# Nanobody design against the transcriptional antiterminator Rof

The target, Rof from a Flavobacteriales bacterium: MSDYDPIDCSLYDRYEAAATLRQLVELRLTDGTLRTGRIRDLQVRDKVEWMVLDQTPDIRLDMISEMRILM

The starting nanobody, numbered sequentially along its chain: QVQLVESGGGLVQAGGSLRLSCAASGLTVSTSSMGWFRQAPGKEREFVAAILRSGRTYYADSVKGRFTISRDNSKNTQYLQMNSLKPEDTAVYYCAAVLFSSGSSPDGGTYWGQGTQVTVSS

Predicted complex (target, then binder):
Amino acid sequence: MSDYDPIDCSLYDRYEAAATLRQLVELRLTDGTLRTGRIRDLQVRDKVEWMVLDQTPDIRLDMISEMRILM
Amino acid sequence: QVQLVESGGGLVQAGGSLRLSCAASGLTVSTSSMGWFRQAPGKEREFVAAILRSGRTYYADSVKGRFTISRDNSKNTQYLQMNSLKPEDTAVYYCAAVLFSSGSSPDGGTYWGQGTQVTVSS
């Protein structure tokens, strides 16, 4: 069975805060890809945690290596 | 259907206080991230305060020490207590709720109230 370990609660709280404050963020993914946008939703689908970012495909929370607040 | 209704706005002299209320229906305040934003004429809507699902609070620098966000779960309502008001605080204040989708709650996103006017005279 494929397993997903939820990210640390303090890290999840940082994403929740950025969404609630409607901050513009820059995300670095584990493959080195950069994504920029505002967080529209944080979802749990089949026990996997996802970020819905403006105008980009959804991102698994465990594939984010860094978040920087731009605005 | 999510609905947010602000109240408590009005005209107040500088140095005064107001308490804004945001009554919610179609969501549970205690399990949502809640916030307040404001927009003055000719300006972009700006962040004021937020309370996360964990209870952690955040404030814009311009209001820290003067404004307090809170919630009353029994009334499904959040509040913004605004003290030491300044003319610069004059704006329409909007309640916001951020719902996060799950298998049982697929309607994630940001929901806004209609706004309530706060006017602070010098």

All structures and binding outcomes here are computed predictions, untested by experiment.

## The CDR loops and the target's helix

Problem: What happens with asparagine in place of the binder's Leu52, glutamine in place of Phe100 and tryptophan in place of Gly109? On the target, Leu52 (CDR2) touches Glu16, Ala17 and Thr20, Phe100 (CDR3) touches Glu16, Ala19, Asp41 and Leu42, and Gly109 (CDR3) grazes Arg40.

Solution: Predicted binding is greatly reduced, with no reliable placement of the binder. Losing nonpolar contact is a plausible cause, but this round cannot separate the changes. The starting design remains the baseline.

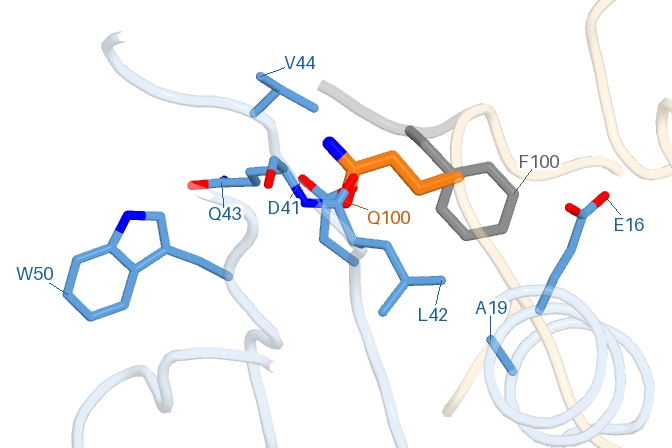
Glutamine in place of Phe100, overlaid on the earlier pose near target Glu16 and Leu42, with the old side chain gray, the new orange and target residues blue. The close-ups each come from a single predicted structure, whose polar contacts are dashed; only those that persist from model to model count as bonds in the text.

Problem: Binder Ser54 in CDR2 brushes target Asp13. How does aspartate fare in its place?

Solution: It is predicted to be harmful. The negative charges sit close together and probably repel, and binder Ser33, Leu52 and Arg53 also lose contacts with target Glu16.

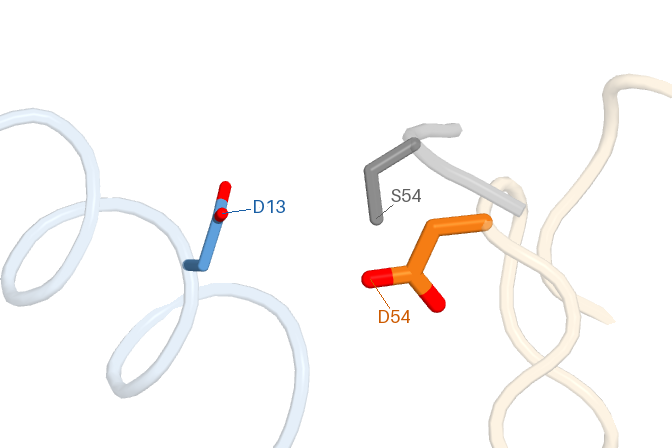
Aspartate in place of Ser54, beside target Asp13.

Problem: What about phenylalanine in place of Ser33, asparagine in place of Met34 and tryptophan in place of Ser54? In CDR1, Ser33 hydrogen-bonds to target Glu16 and touches Thr20, which Met34 grazes; Ser54 brushes target Asp13.

Solution: This variant is far less likely to bind, by the model, and has no dependable pose. Phenylalanine cannot make the serine's hydrogen bond, though any of the changes could be responsible.

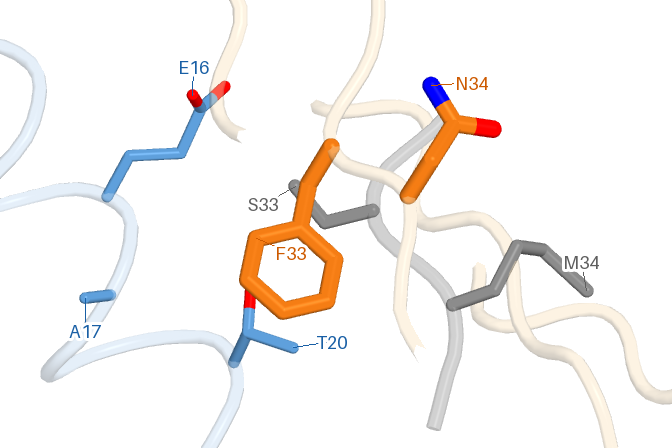
Phenylalanine in place of Ser33 and asparagine in place of Met34, near target Glu16, Ala17 and Thr20.

Problem: Gly109 only skims target Arg40. Does tyrosine in its place make a difference?

Solution: Predicted binding is essentially unchanged, so the baseline keeps glycine. The ring finds no lasting partner. Elsewhere, binder Ser101 and Gly108 gain hydrogen bonds to target Gln43 and Asp41, while Leu52 loses touch with target Thr20.

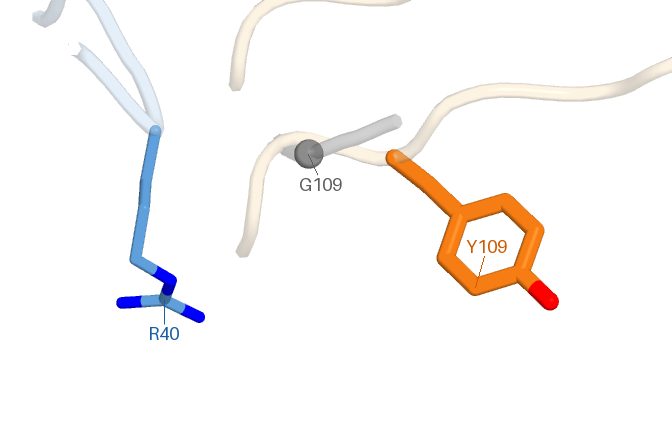
Tyrosine in place of Gly109, with target Arg40.

## Around the target's Glu16

Problem: Leu52 lies against the target helix at Glu16, Ala17 and Thr20. Would lysine suit its place?

Solution: Predicted affinity decreases sharply, and no convincing complex forms. Despite the acid nearby, this spot probably calls for a nonpolar side chain, and burying a charge is costly.

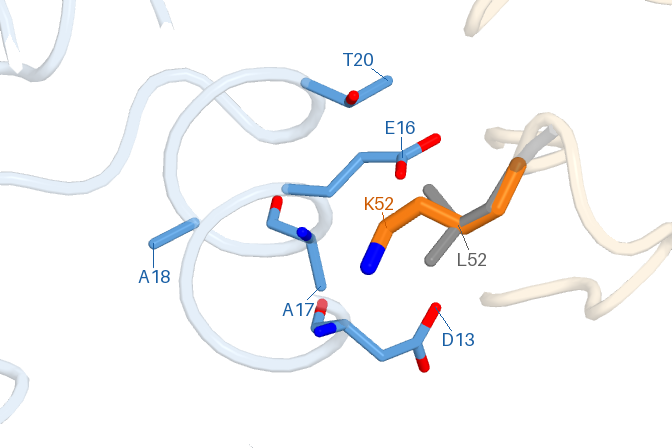
Lysine in place of Leu52, overlaid on the earlier pose near target Glu16, Ala17 and Thr20.

Problem: And tyrosine in place of Leu52, against that same stretch of helix?

Solution: It is far inferior by the score, again without a trustworthy pose. A large, flat ring may not fit where branched leucine does, so shape seems to matter as well as polarity.

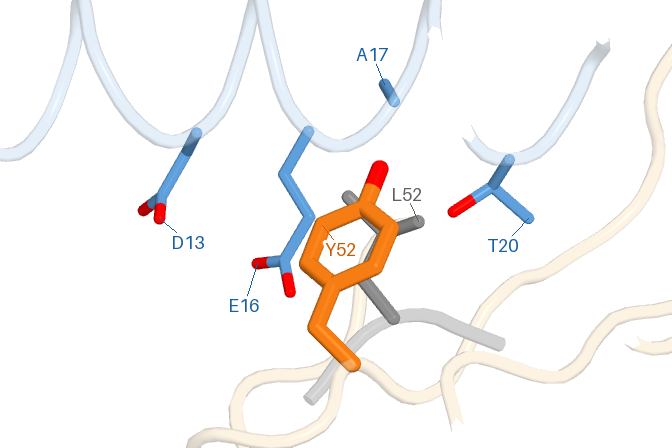
Tyrosine in place of Leu52, near target Asp13, Glu16, Ala17 and Thr20.

Problem: Arg53 in CDR2 rests against target Glu16, forming a salt bridge and a backbone hydrogen bond. What does tyrosine do in its place?

Solution: The change is predicted to be very harmful, leaving the binder's position uncertain. Neutral tyrosine cannot replace the salt bridge, which is the likely reason.

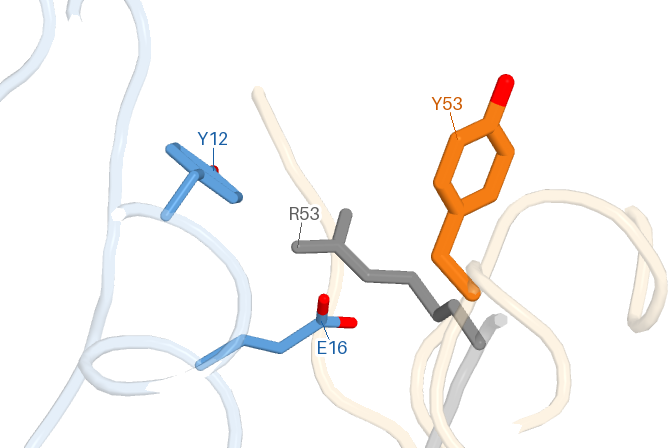
Tyrosine in place of Arg53, with target Tyr12 and Glu16.

Problem: Ser33 hydrogen-bonds to target Glu16 and touches Thr20. How does tryptophan perform in its place?

Solution: Predicted binding is much reduced, and no firm pose emerges. The site appears to suit a small hydroxyl side chain, with little room for a double ring.

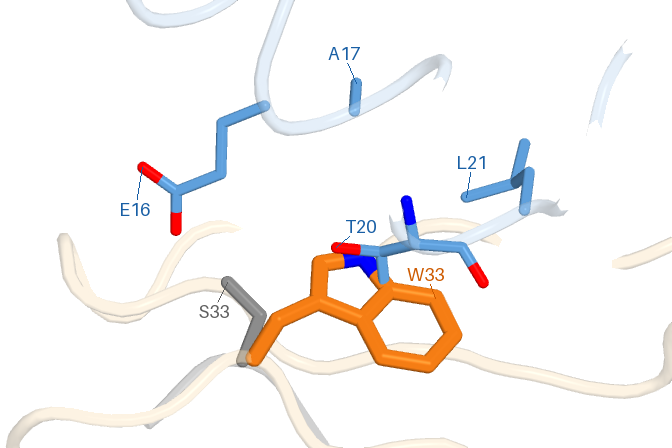
Tryptophan in place of Ser33, overlaid on the earlier pose near target Glu16, Ala17 and Thr20.

## Between the target's helix and strand

Problem: Phe100 spans target Glu16 and Ala19 in the helix and Asp41 and Leu42 in the strand. What follows from aspartate in its place?

Solution: Predicted affinity decreases steeply, with no credible docking. Aspartate removes the ring and would put negative charge among the target's acids, both probably unfavorable.

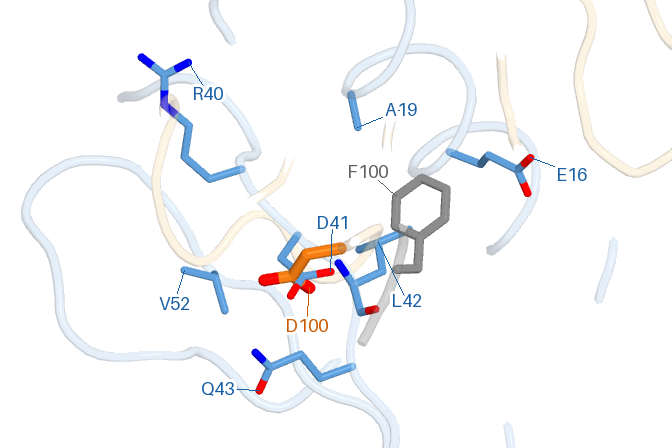
Aspartate in place of Phe100, overlaid on the earlier pose near target Glu16, Ala19, Asp41 and Leu42.

Problem: Ser101 in CDR3 hydrogen-bonds to target Asp41 through both backbone and side chain, and touches Gln43. Is lysine a match for its place?

Solution: The variant is inferior by the score. Only the backbone bond survives, and no salt bridge appears. The short hydroxyl seems better positioned for this acid than a long, charged chain.

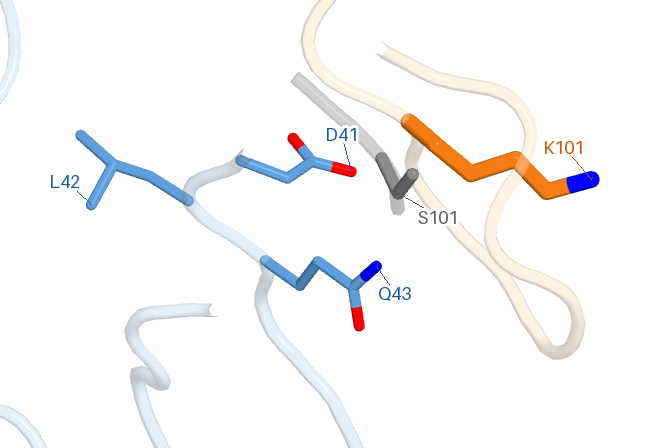
Lysine in place of Ser101, beside target Asp41, Leu42 and Gln43.

Problem: Back at the helix, Arg56 in CDR2 forms a salt bridge with target Asp13. What if lysine takes its place?

Solution: The change is predicted to be harmless but no gain, so arginine stays. Lysine holds no persistent contact, suggesting that this bridge contributes little.

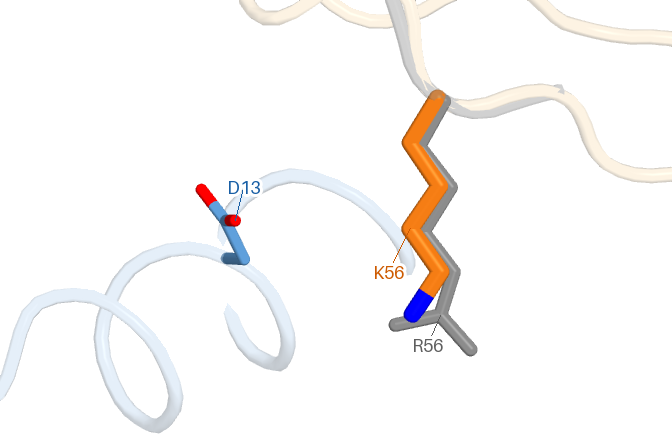
Lysine in place of Arg56, with target Asp13.

Problem: What comes of glycine in place of Ser33, phenylalanine in place of Tyr58 and serine in place of Phe100? Ser33 meets target Glu16 and Thr20, Tyr58 (CDR2) covers target Ala17 and Leu21, and Phe100 spans helix and strand.

Solution: The model finds this variant much less likely to bind and cannot place it reliably. Losing the hydroxyl at 33 or the ring at 100 could explain that, but neither is isolated.

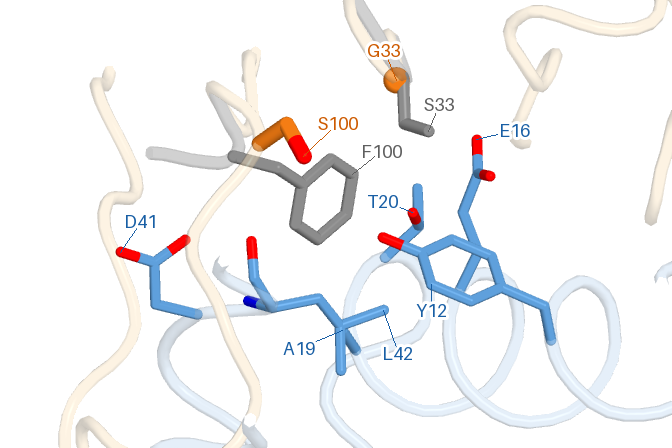
Serine in place of Phe100 and glycine in place of Ser33, overlaid on the earlier pose near target Glu16, Thr20 and Leu42.

Problem: How about tryptophan in place of Phe100, which touches target Glu16, Ala19, Asp41 and Leu42?

Solution: Predicted binding is improved, and this becomes the baseline. Trp100 keeps the same partners, and binder Ser33 now also rests against target Glu16. The larger ring probably fills the space between helix and strand more fully.

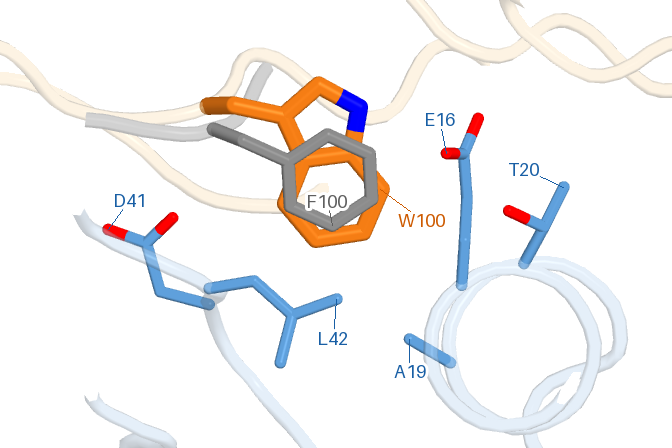
Tryptophan in place of Phe100, among target Glu16, Ala19, Asp41 and Leu42.

## Along the helix from Asp13 to Arg22

Problem: In this baseline, Leu52 contacts target Asp13, Glu16, Ala17 and Thr20. What does asparagine alone do in its place?

Solution: Predicted affinity decreases greatly. The binder adopts a different pose, with Asn52 touching only target Thr20. Asparagine is close to leucine in size, so its polarity is the likely problem.

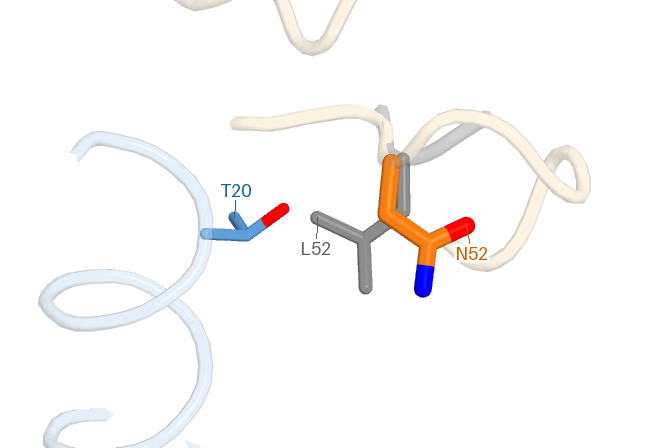
Asparagine in place of Leu52 near target Thr20, with the old binder overlaid on the new pose.

Problem: Thr110 in CDR3 hydrogen-bonds to target Arg22. What is the effect of phenylalanine in its place?

Solution: It is predicted to be helpful and joins the baseline. The ring lies against target Thr20 and Arg22, apparently outweighing both the lost hydrogen bond and binder Tyr58's lost contact with target Leu21. Arginine's long chain and flat tip often pair well with aromatic rings.

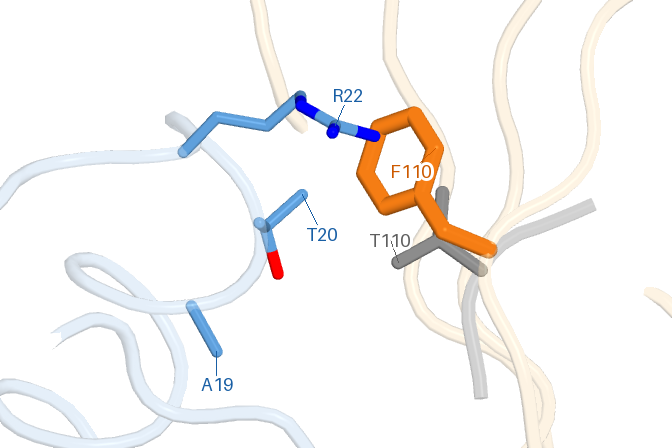
Phenylalanine in place of Thr110, near target Ala19, Thr20 and Arg22.

Problem: Can lysine stand in place of Arg53, which has a salt bridge, a backbone hydrogen bond and close packing with target Glu16?

Solution: Predicted binding is greatly reduced. Only the backbone bond remains. Positive charge alone seems insufficient: arginine's reach and forked tip probably let it engage this glutamate.

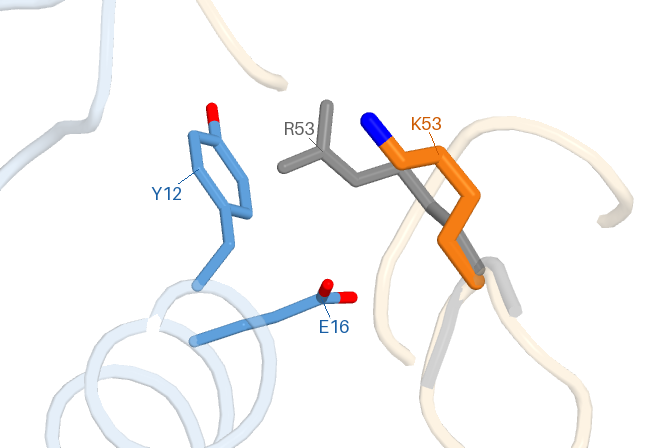
Lysine in place of Arg53, with target Tyr12 and Glu16.

Problem: What results from leucine in place of Met34, glutamine in place of Arg53 and leucine in place of Phe110? Met34 grazes target Thr20, Arg53 pairs with target Glu16, and Phe110 touches target Thr20 and Arg22.

Solution: The variant is far inferior by the score and lacks a reliable pose. Earlier rounds make losing Arg53 the leading suspect, though the other changes may contribute.

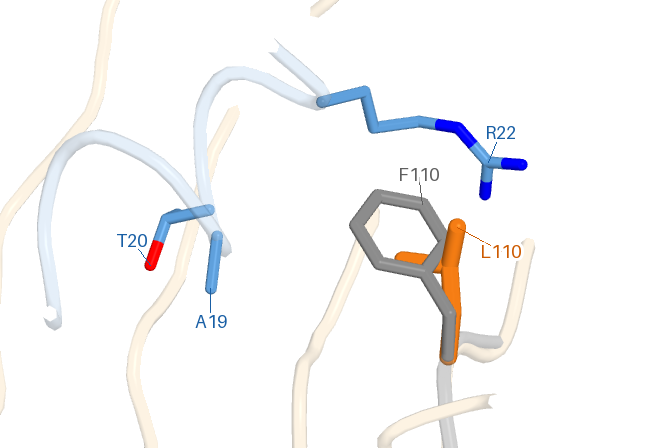
Leucine in place of Phe110, overlaid on the earlier pose near target Ala19, Thr20 and Arg22.

Problem: What about arginine in place of Ser54, arginine in place of Gly103 and tyrosine in place of Ser105? Ser54 now hydrogen-bonds to target Asp13, while the other two, in CDR3, have no stable partners.

Solution: This design is more likely to bind, by the model, and all three changes enter the baseline. Arg54 lies against target Asp13, forms a salt bridge with it and hydrogen-bonds to the backbone of target Cys9. Arg103 merely brushes target Asp46, and Tyr105 finds no lasting contact. The contacts point to Arg54, but it is not tested alone.

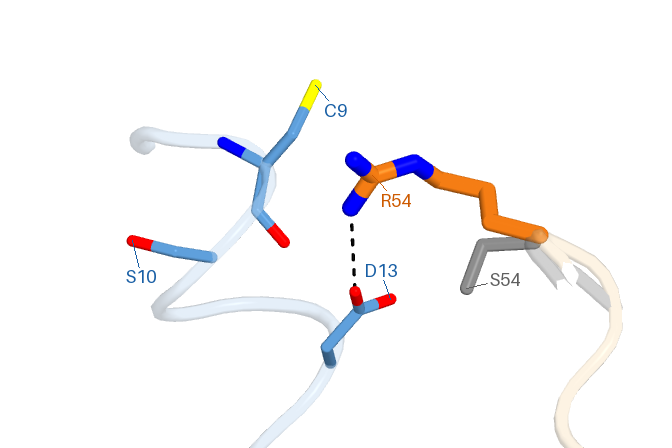
Arginine in place of Ser54, near target Cys9, Ser10 and Asp13.

Problem: What happens with serine in place of Arg54, isoleucine in place of Tyr58 and asparagine in place of Phe110? On the target, Arg54 engages Cys9 and Asp13, Tyr58 touches Ala17, and Phe110 meets Thr20 and Arg22.

Solution: Predicted affinity decreases, so the baseline stands. Ser54 only grazes target Asp13, Ile58 touches target Ala17 and Leu21, and Asn110 hydrogen-bonds to target Arg40's backbone. Binder Ala97 and Tyr111 gain backbone bonds to target Arg22. These additions apparently fail to offset the lost salt bridge and ring, though the blame cannot be divided.

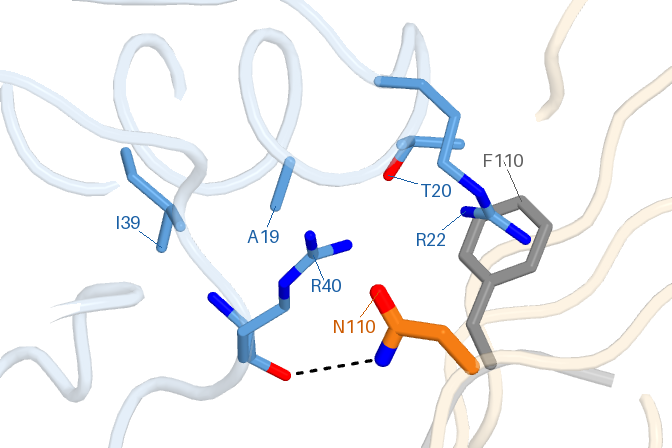
Asparagine in place of Phe110, near target Thr20, Arg22 and Arg40.

## What Rof asks of a binder

The best design carries Arg54, Trp100, Arg103, Tyr105 and Phe110, and is far superior to the start by the score, with a confidently modelled interface.

Its sequence: QVQLVESGGGLVQAGGSLRLSCAASGLTVSTSSMGWFRQAPGKEREFVAAILRRGRTYYADSVKGRFTISRDNSKNTQYLQMNSLKPEDTAVYYCAAVLWSSRSYPDGGFYWGQGTQVTVSS

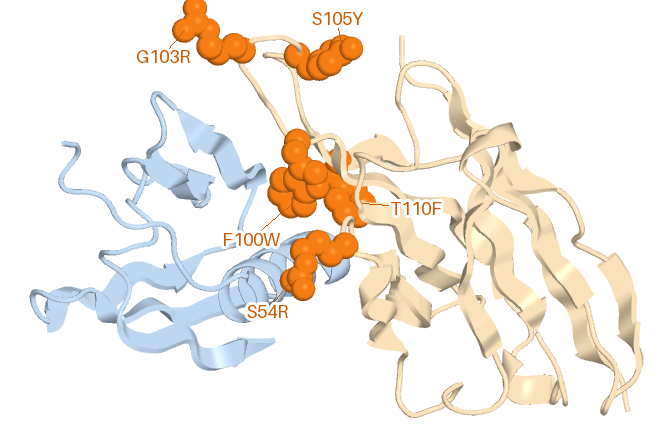
The whole final complex, with the target pale blue, the binder pale orange and side chains that differ from the start as orange spheres.

The predictions favor arginine facing the helix's acids: binder Arg53 for target Glu16 and, less certainly, Arg54 for target Asp13. They favor leucine at binder position 52 against the helix, tryptophan at 100 between helix and strand, and phenylalanine at 110 beside target Thr20 and Arg22. Small serines at 33 and 101 supply hydrogen bonds to target Glu16 and Asp41. Framework Phe37, Phe47 and Trp112, never varied, cover the target's Leu21 and Arg22 patch, while the changes tried at binder positions 56 and 109 matter little.

The predictions argue against aspartate at binder positions 54 or 100, bulk at 33, polar or charged side chains at 52, and lysine at 53 or 101. On this acidic surface, opposite charge appears to help only when the side chain also fits.